The target was an HPt (histidine-containing phosphotransfer) domain-containing protein from Pseudomonadota.

Target sequence: MKGAVDLDHLCRYTGGDEALNAEVLKLFDDQVTDMVGRLNAVLDARDAKSWRQITHTLKGAARGIGAFKFADMAAAAEPIDLISDRMSAAAAIENLTTTSAEVRSFIRDYLARAS

Starting minibinder sequence: NKKKKDEDEEEDEDIDPETLEELEKELSEILKAQLKQKRLFEEGKKEEYKELKKYVKEKAKEFEEKLKYYGIKSGILYFFNQIKQSEKKLEKLQ

Predicted structure:
């Protein structure tokens, strides 16, 4: 799936080394799974600081590997007020979950081809 | 102007594109060295692994100081943290 990760962008960090690409994508896969998985509890607690820290980190990491659609979703989620805009925050979690699944599918396909 | 303040805290907005690109290149070199470190460990090349581990540790520390100097809190910092976590995972797999 071409749109989930821009490999040309990732190659700026890796020099086009396929093994390094794979390692970076594996690390992102682990990180995004952990951080997106925490957002429901953070919303339930109304923990605005953790919410912004997590979404900020997801945005930066996604930009780093070239997952720009996911990065856009994280950027949209970051300023949401967890008290006054709970429904928007819940929708943002669903968008991040869906988009992360797309990125993870891309990573899985990439790793299958690169091995 | 609260949104701009928040973006300032979360974005690398004070960093010119050329400096960010140079930092990204330095991170790429560290990541390549880390991958080689993993390969050396898997191949059982203890002396080369130990030398590279020392190099990576020194470069990662130097890079972290640069991130702090420039106030970088996204993108590059994520990759730097992944370098550190991969070193710990590699040590635990021993």
């Amino acid at each position: 799936m071409k749109g989930a990760v821009d490999l040309d962008h990732l190659c700026r960090y890796t020099g086009g080394d396929e093994a390094l690409n794979a390692e970076v994508l594996k690390l992102f896969d682990d990180q995004v799974t952990d951080m997106v998985g925490r957002l429901n509890a953070v919303l339930d607690a109304r923990d605005a600081k953790s919410w912004r820290q997590i979404t900020h980190t997801l945005k930066g990491a996604a930009r780093g590997i070239g997952a720009f659609k996911f990065a856009d979703m994280a950027a949209a989620a970051e300023p949401i007020d967890l008290i006054s805009d709970r429904m928007s925050a819940a929708a943002a979690i669903e968008n991040l979950t869906t988009t992360s699944a797309e990125v993870r599918s891309f990573i899985r396909d990439y790793l299958a081809r690169a091995s | 102007n609260k949104k701009k303040k928040d973006e300032d805290e979360e974005e690398d907005e004070d960093i010119d594109p050329e400096t960010l690109e140079e930092l990204e290149k330095e991170l790429s070199e560290i990541l390549k060295a880390q991958l080689k470190q993993k390969r050396l460990f898997e191949e059982g090349k203890k002396e080369e692994y130990k030398e590279l581990k020392k190099y990576v540790k020194e470069k990662a520390k130097e890079f972290e100081e640069k991130l702090k100097y420039y106030g970088i809190k996204s993108g590059i910092l994520y990759f730097f943290n992944q370098i550190k976590q991969s070193e710990k995972k590699l040590e635990k797999l021993q």

Every structure and binding outcome here is a computed prediction, and none comes from an experiment.

## Step 1: E10D and F79L

We began with E10D, in a loop of the binder, and F79L, in its third helix. The starting design had no reliable placement on the target, so we could assign no contacts to Glu10 or Phe79.

With these swaps, the predicted association seemed to hold about where it was. Shortening an acid and trading a ring for a branched chain still left the binder unplaced, and the starting design remained the parent, our best design so far.

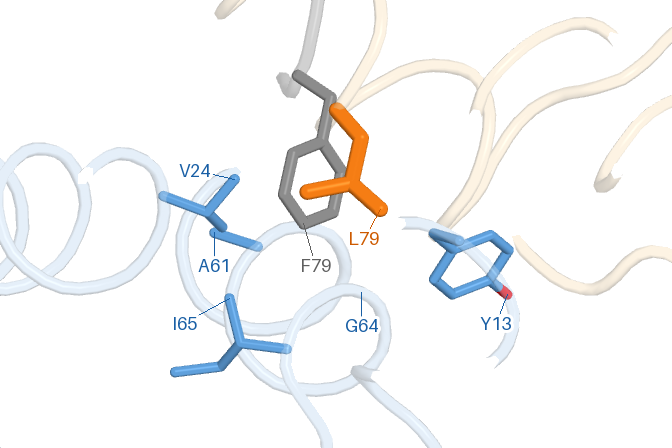
F79L near target Tyr13, Val24 and Gly64, with the old side chain in gray, the new one in orange and target residues in blue. These views use one predicted model apiece and draw its polar contacts as dashes; the text goes by what most predictions agree on, which may be fewer bonds.

## Step 2: E21D and R39I

Next came E21D and R39I, both in the binder's first helix, where neither Glu21 nor Arg39 had a known partner.

This variant roughly kept its predicted affinity. One swap preserved a charge and the other replaced a charge with hydrocarbon, but no dependable pose emerged, and the parent stayed.

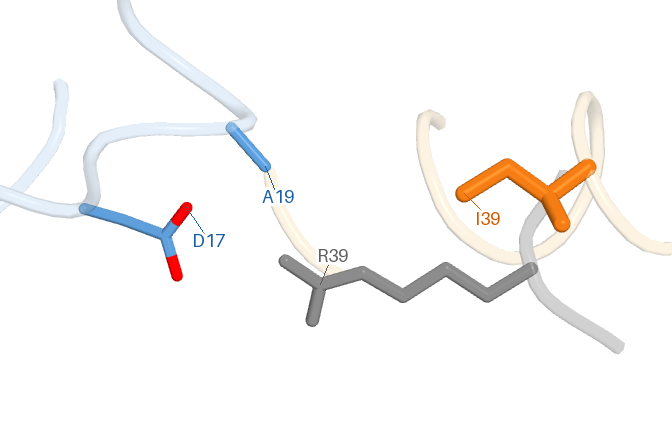
R39I with target Asp17 and Ala19.

## Step 3: Q82A

Q82A trimmed a glutamine in the binder's third helix, again one with no assignable contacts.

The modelled interaction stayed about as strong as the parent's. With the binder still unplaced, this told us little about position 82, and the swap was dropped.

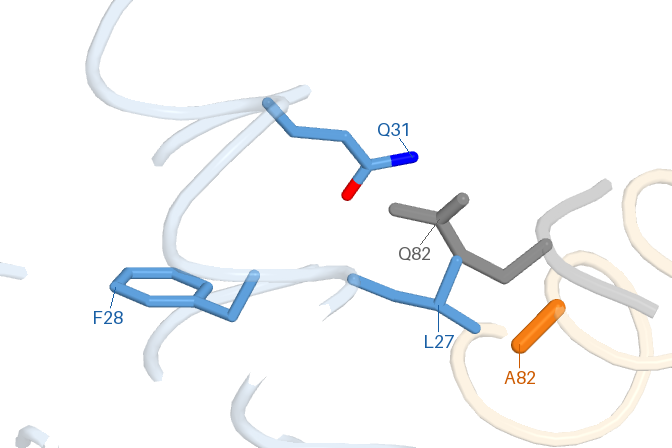
Q82A with target Leu27, Phe28 and Gln31.

## Step 4: G75S and S86T

G75S and S86T both fell in the third helix. We had no contacts to go on for either Gly75 or Ser86.

The outcome was a large predicted gain in binding, and this became the parent. Now we had a pose to look at. The binder's Ser75 hydrogen-bonded to target His9 and to the backbone of Arg63, and it lay against Tyr13 and Gly64. Thr86 found no lasting partner.

Serine offers a hydroxyl in very little space, and it also makes a helix less flexible than glycine does. That made Ser75 the likelier explanation, although the swaps arrived together and we could not separate them.

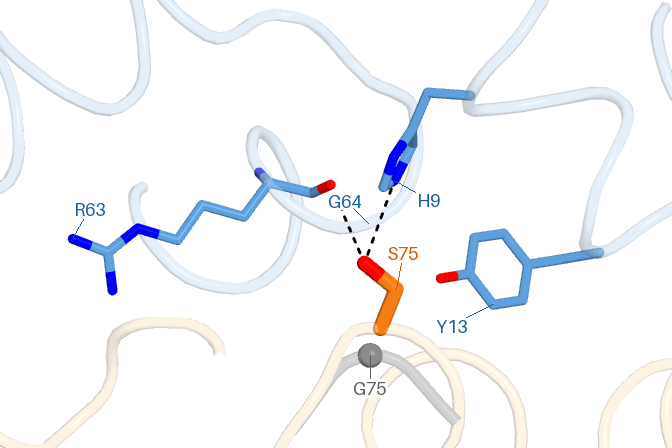
G75S with target His9, Tyr13, Arg63 and Gly64, the old binder laid onto the new pose.

## Step 5: L27V and L35R

L27V and L35R changed two leucines in the binder's first helix. Its Leu27 had rested on target Tyr13, and its Leu35 on Ala19, Leu20 and Glu23.

When we put these in, predicted affinity fell sharply, and the parent stayed. The variant no longer had a well-defined pose. Valine has less reach than leucine, and arginine, even with Glu23 nearby, would have brought a charge to a partly nonpolar patch. Either could have spoiled the fit.

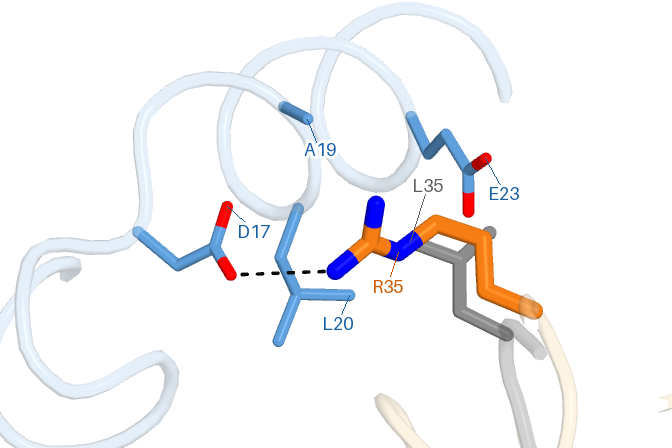
L35R with target Asp17, Ala19, Leu20 and Glu23.

## Step 6: F79Y

F79Y added a hydroxyl to a ring in the binder's third helix. Phe79 had been nestled against target Leu10, Tyr13, Val24 and Gly64.

With F79Y, the predicted association seemed to improve, and we had a new parent. Tyr79 gave up Leu10, kept the other contacts and formed a hydrogen bond to the backbone of Gly64. This was a lone swap, so we could credit it directly. The likely reason was that tyrosine preserved most of the ring's packing while satisfying a polar backbone group.

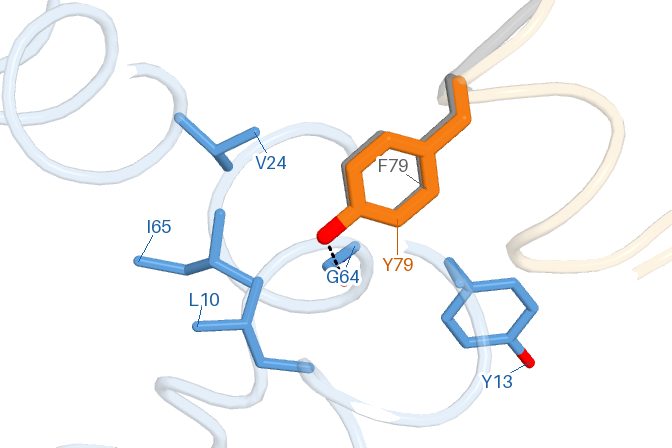
F79Y with target Leu10, Tyr13, Val24, Gly64 and Ile65.

## Step 7: D6N and D8T

D6N and D8T removed two negative charges from the loop near the binder's N-terminus. Asp6 had formed salt bridges with target Lys59 and Arg63. Asp8 had hydrogen-bonded to His56 and had both touched and ion-paired with Lys59.

The variant essentially kept its computed affinity, so the parent stayed. Yet neither Asn6 nor Thr8 held on to the target. Salt bridges on a flexible, exposed loop compete with water, which may be why these could be lost so cheaply.

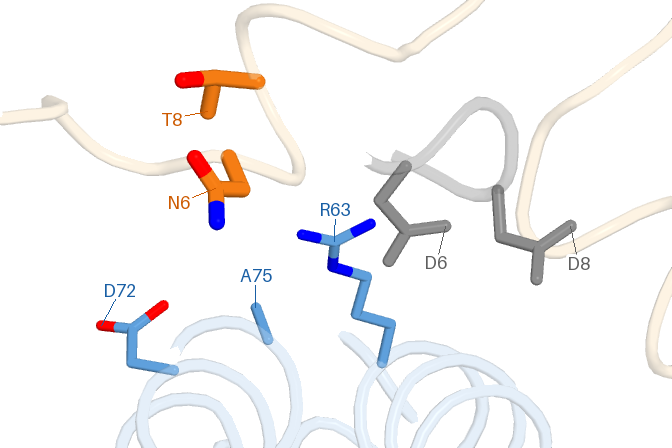
D8T and D6N with target Arg63, Asp72 and Ala75, the old binder laid onto the new pose.

## Step 8: L27M and L31D

Back in the binder's first helix, we had L27M and L31D. Its Leu27 had leaned on target Tyr13, and its Leu31 on target Leu20.

The predicted interaction lost much of its strength against the parent, which we kept. The variant could not be placed with any certainty. My suspicion fell on Asp31, because burying a carboxylate against leucine costs hydration and offers no partner in return. Still, the more flexible Met27 may have shared the blame.

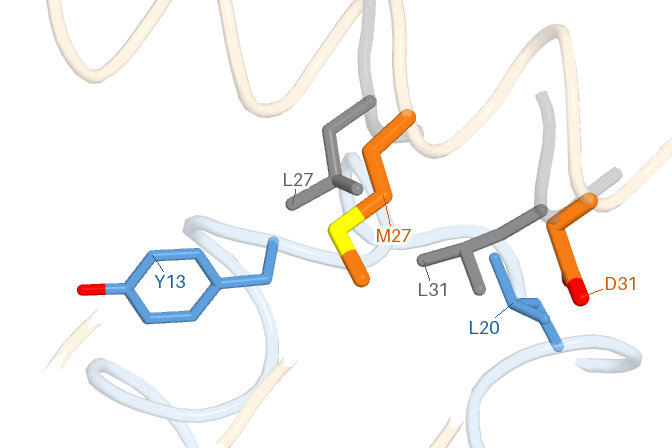
L31D and L27M with target Tyr13 and Leu20, the variant laid onto the earlier design's pose.

## Step 9: S75A and Y79F

S75A and Y79F each took a hydroxyl off the binder's third helix. Ser75 had hydrogen-bonded to target His9 and touched Tyr13. Tyr79 had sat against Tyr13, Val24 and Gly64, bonding to that glycine's backbone.

The outcome was a large loss of predicted binding, and neither swap went forward. Ala75 still touched Tyr13, and Phe79 returned to its earlier contacts, including Leu10. But both hydrogen bonds were gone, and the binder's Tyr78 also came away from Gly64. Packing alone was apparently a poor substitute. Step 6 had already favored the hydroxyl at 79, while the serine's own share remained uncertain.

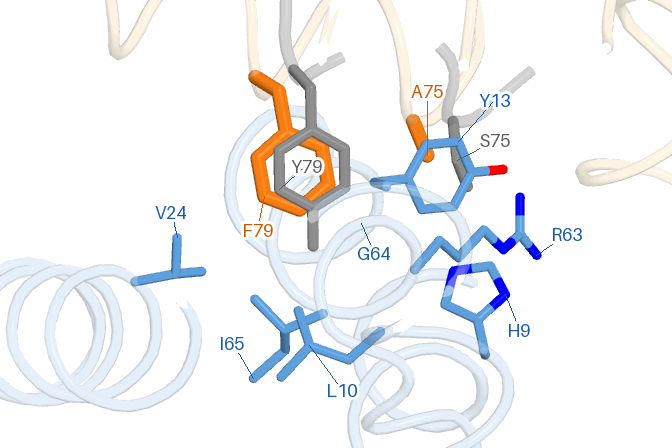
Y79F and S75A with target His9, Leu10, Tyr13, Val24, Arg63, Gly64 and Ile65.

## Step 10: K45N and E65K

K45N lay in a binder loop, and E65K in the second helix. Neither Lys45 nor Glu65 had touched the target consistently.

When we put these in, predicted affinity rose, and both were carried forward. Asn45 and Lys65 made no steady contact either, so the interface did not explain the gain. An effect on the binder's own fold or charge distribution was possible, but that was only a guess.

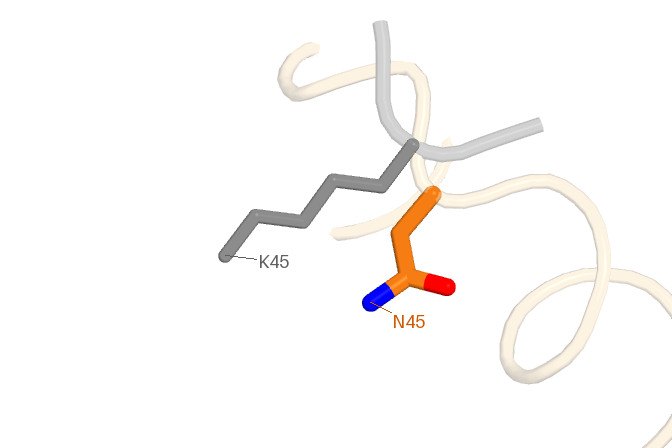
K45N, with no target residue close enough to be drawn.

## Step 11: D6K and Y79L

D6K reversed a charge in the binder's loop, where Asp6 had paired with target Lys59 and Arg63. Y79L replaced the ring that had contacted Tyr13, Val24 and Gly64 and bonded to the Gly64 backbone.

With these swaps, the modelled association seemed to deteriorate badly, and the parent stayed. The pose shifted. Leu79 still met Tyr13 and Gly64 but lost Val24 and the hydrogen bond. Lys6 had no stable partner, the binder's Asp8 let go of target His56 and Lys59, and its Glu9 left Arg63.

Since neutralizing the loop's Asp6 and Asp8 had cost little, losing tyrosine looked like the main cause. A lysine could also have been repelled by the basic patch, though, so the question stayed open.

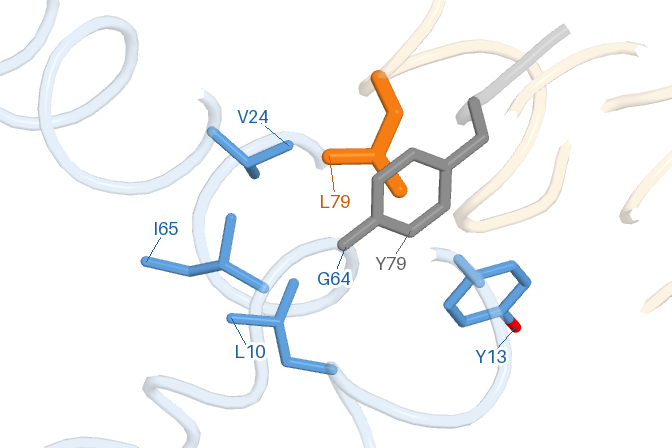
Y79L with target Leu10, Tyr13, Val24, Gly64 and Ile65.

## Step 12: L40A and Q82L

Then came L40A in the binder's first helix and Q82L in its third. Neither Leu40 nor Gln82 had a persistent contact with the target.

This variant gained predicted affinity and became the parent. Ala40 stayed clear of the target, while Leu82 settled against the target's Leu27. Exchanging a polar amide for hydrocarbon plausibly extended the nonpolar interface, though we never saw it apart from L40A. Alanine at 82 had changed little in step 3, but that was before there was a pose to build on.

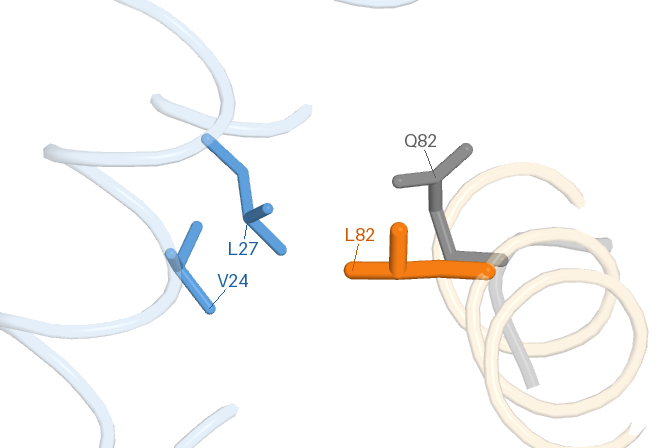
Q82L with target Val24 and Leu27.

## Step 13: L31I

L31I merely moved the branch point of a side chain in the binder's first helix. Leu31 had rested against target Leu20.

The predicted interaction was far weaker than the parent's, so leucine stayed. Ile31 still touched Leu20, and the damage showed up along the helix. The binder's Glu24 lost its salt bridge to target Arg12, its Ser28 left Thr14, and its Leu35 left Glu23. Isoleucine branches right beside the backbone, and that bulk probably altered how the helix was seated. Being hydrophobic was evidently not enough here.

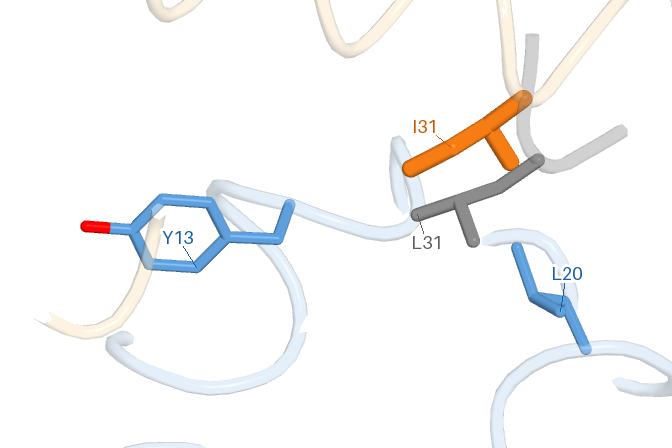
L31I with target Tyr13 and Leu20.

## Step 14: D6E and L35T

D6E lengthened the binder's loop residue Asp6, which in this parent no longer had a steady contact. L35T changed the first-helix leucine that had covered target Ala19, Leu20 and Glu23.

The outcome was a steep drop in computed binding, and we kept the parent. Glu6 found no regular partner, and Thr35 only grazed Leu20. Further along, the binder's Glu24 lost target Arg12 and its Leu27 lost Tyr13. Threonine is shorter, more polar and less at home in a helix than leucine, so it was the likelier culprit of the two.

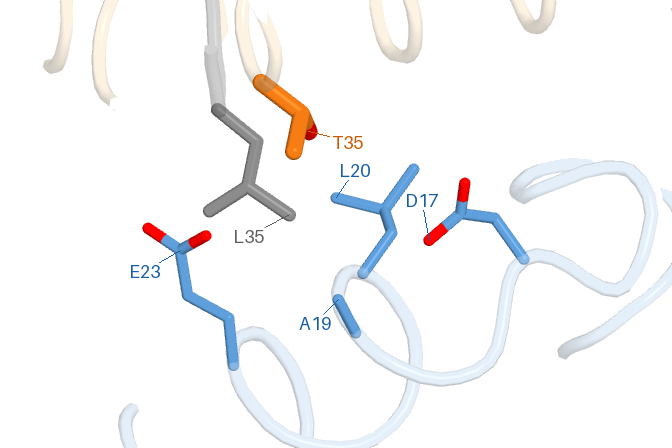
L35T with target Asp17, Ala19, Leu20 and Glu23.

## Step 15: Y79W

Y79W enlarged the ring at binder position 79. Tyrosine there had fitted against target Tyr13, Val24 and Gly64, with its hydrogen bond to the Gly64 backbone.

When we put tryptophan in, predicted affinity fell a long way, and the parent stayed. Trp79 kept all those interactions and even added Leu10, Thr14 and Ile65. The only contact lost was between the binder's Ser28 and target Thr14. The contacts did not fully explain so large a drop, but the bigger ring may have crowded the site and nudged the first helix aside.

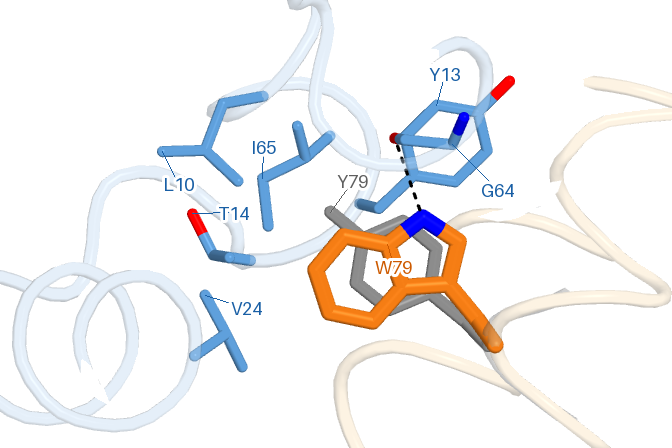
Y79W with target Leu10, Tyr13, Thr14, Val24, Gly64 and Ile65.

## Step 16: D8N and Y79K

D8N neutralized the binder's Asp8, which had lain against target Lys59 in a salt bridge. Y79K replaced the tyrosine that had touched Tyr13 and Val24 and was hydrogen-bonded to Gly64.

With these swaps, the predicted association seemed to deteriorate severely, and neither was kept. No trustworthy pose remained. Losing Asp8's charge had been tolerated in step 7, which pointed toward Lys79, a flexible, charged chain in a largely nonpolar site that had favored a ring.

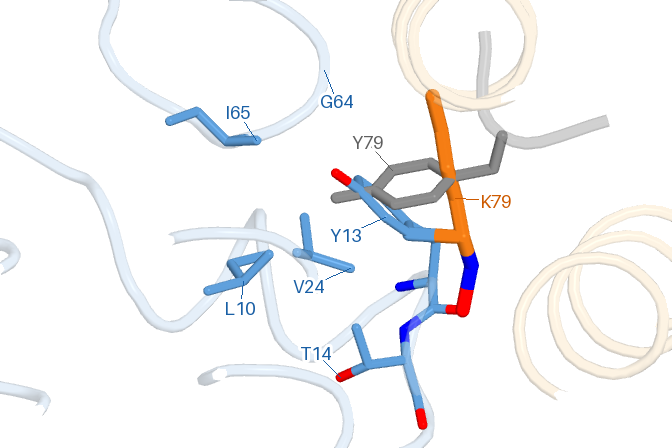
Y79K with target Leu10, Tyr13, Thr14, Val24, Gly64 and Ile65.

## What the target wanted

The best design was the one from step 12, carrying L40A, K45N, E65K, G75S, F79Y, Q82L and S86T. It had a well-defined modelled interface and was predicted to bind far better than the start.

Final sequence: NKKKKDEDEEEDEDIDPETLEELEKELSEILKAQLKQKRAFEEGNKEEYKELKKYVKEKAKEFEKKLKYYGIKSSILYYFNLIKQTEKKLEKLQ

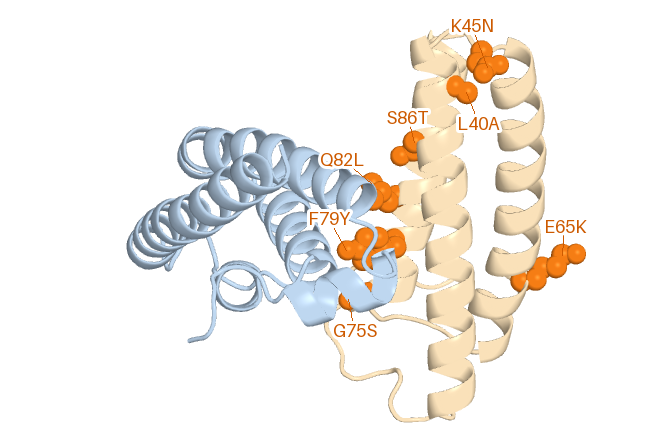
The whole final complex, with the target in pale blue, the binder in pale orange and the side chains that differ from the start as orange spheres.

So what should you take away? The predictions favored two binder helices meeting around target Tyr13. On the third helix, they favored a small hydroxyl side chain at 75, within reach of target His9 and the Arg63 backbone, and tyrosine at 79, combining a ring of the right size with a hydrogen bond to Gly64. Around these, the binder's Ile76 touched Tyr13, its Tyr78 covered Ala61 and Gly64, and its Leu82 reached the target's Leu27.

On the first helix, the predictions favored leucines at 27, 31 and 35, lying along target Tyr13, Ala19, Leu20 and Glu23, although only position 31 was changed on its own. The binder's Glu24 and Lys38 flanked that strip with salt bridges to target Arg12 and Glu23, while the acids at loop positions 6 and 8 appeared dispensable.

What the predictions disfavored was removing the hydroxyls at 75 and 79 together, putting a larger, non-aromatic or charged side chain at 79, and bringing charge or branching next to the backbone into the leucine strip.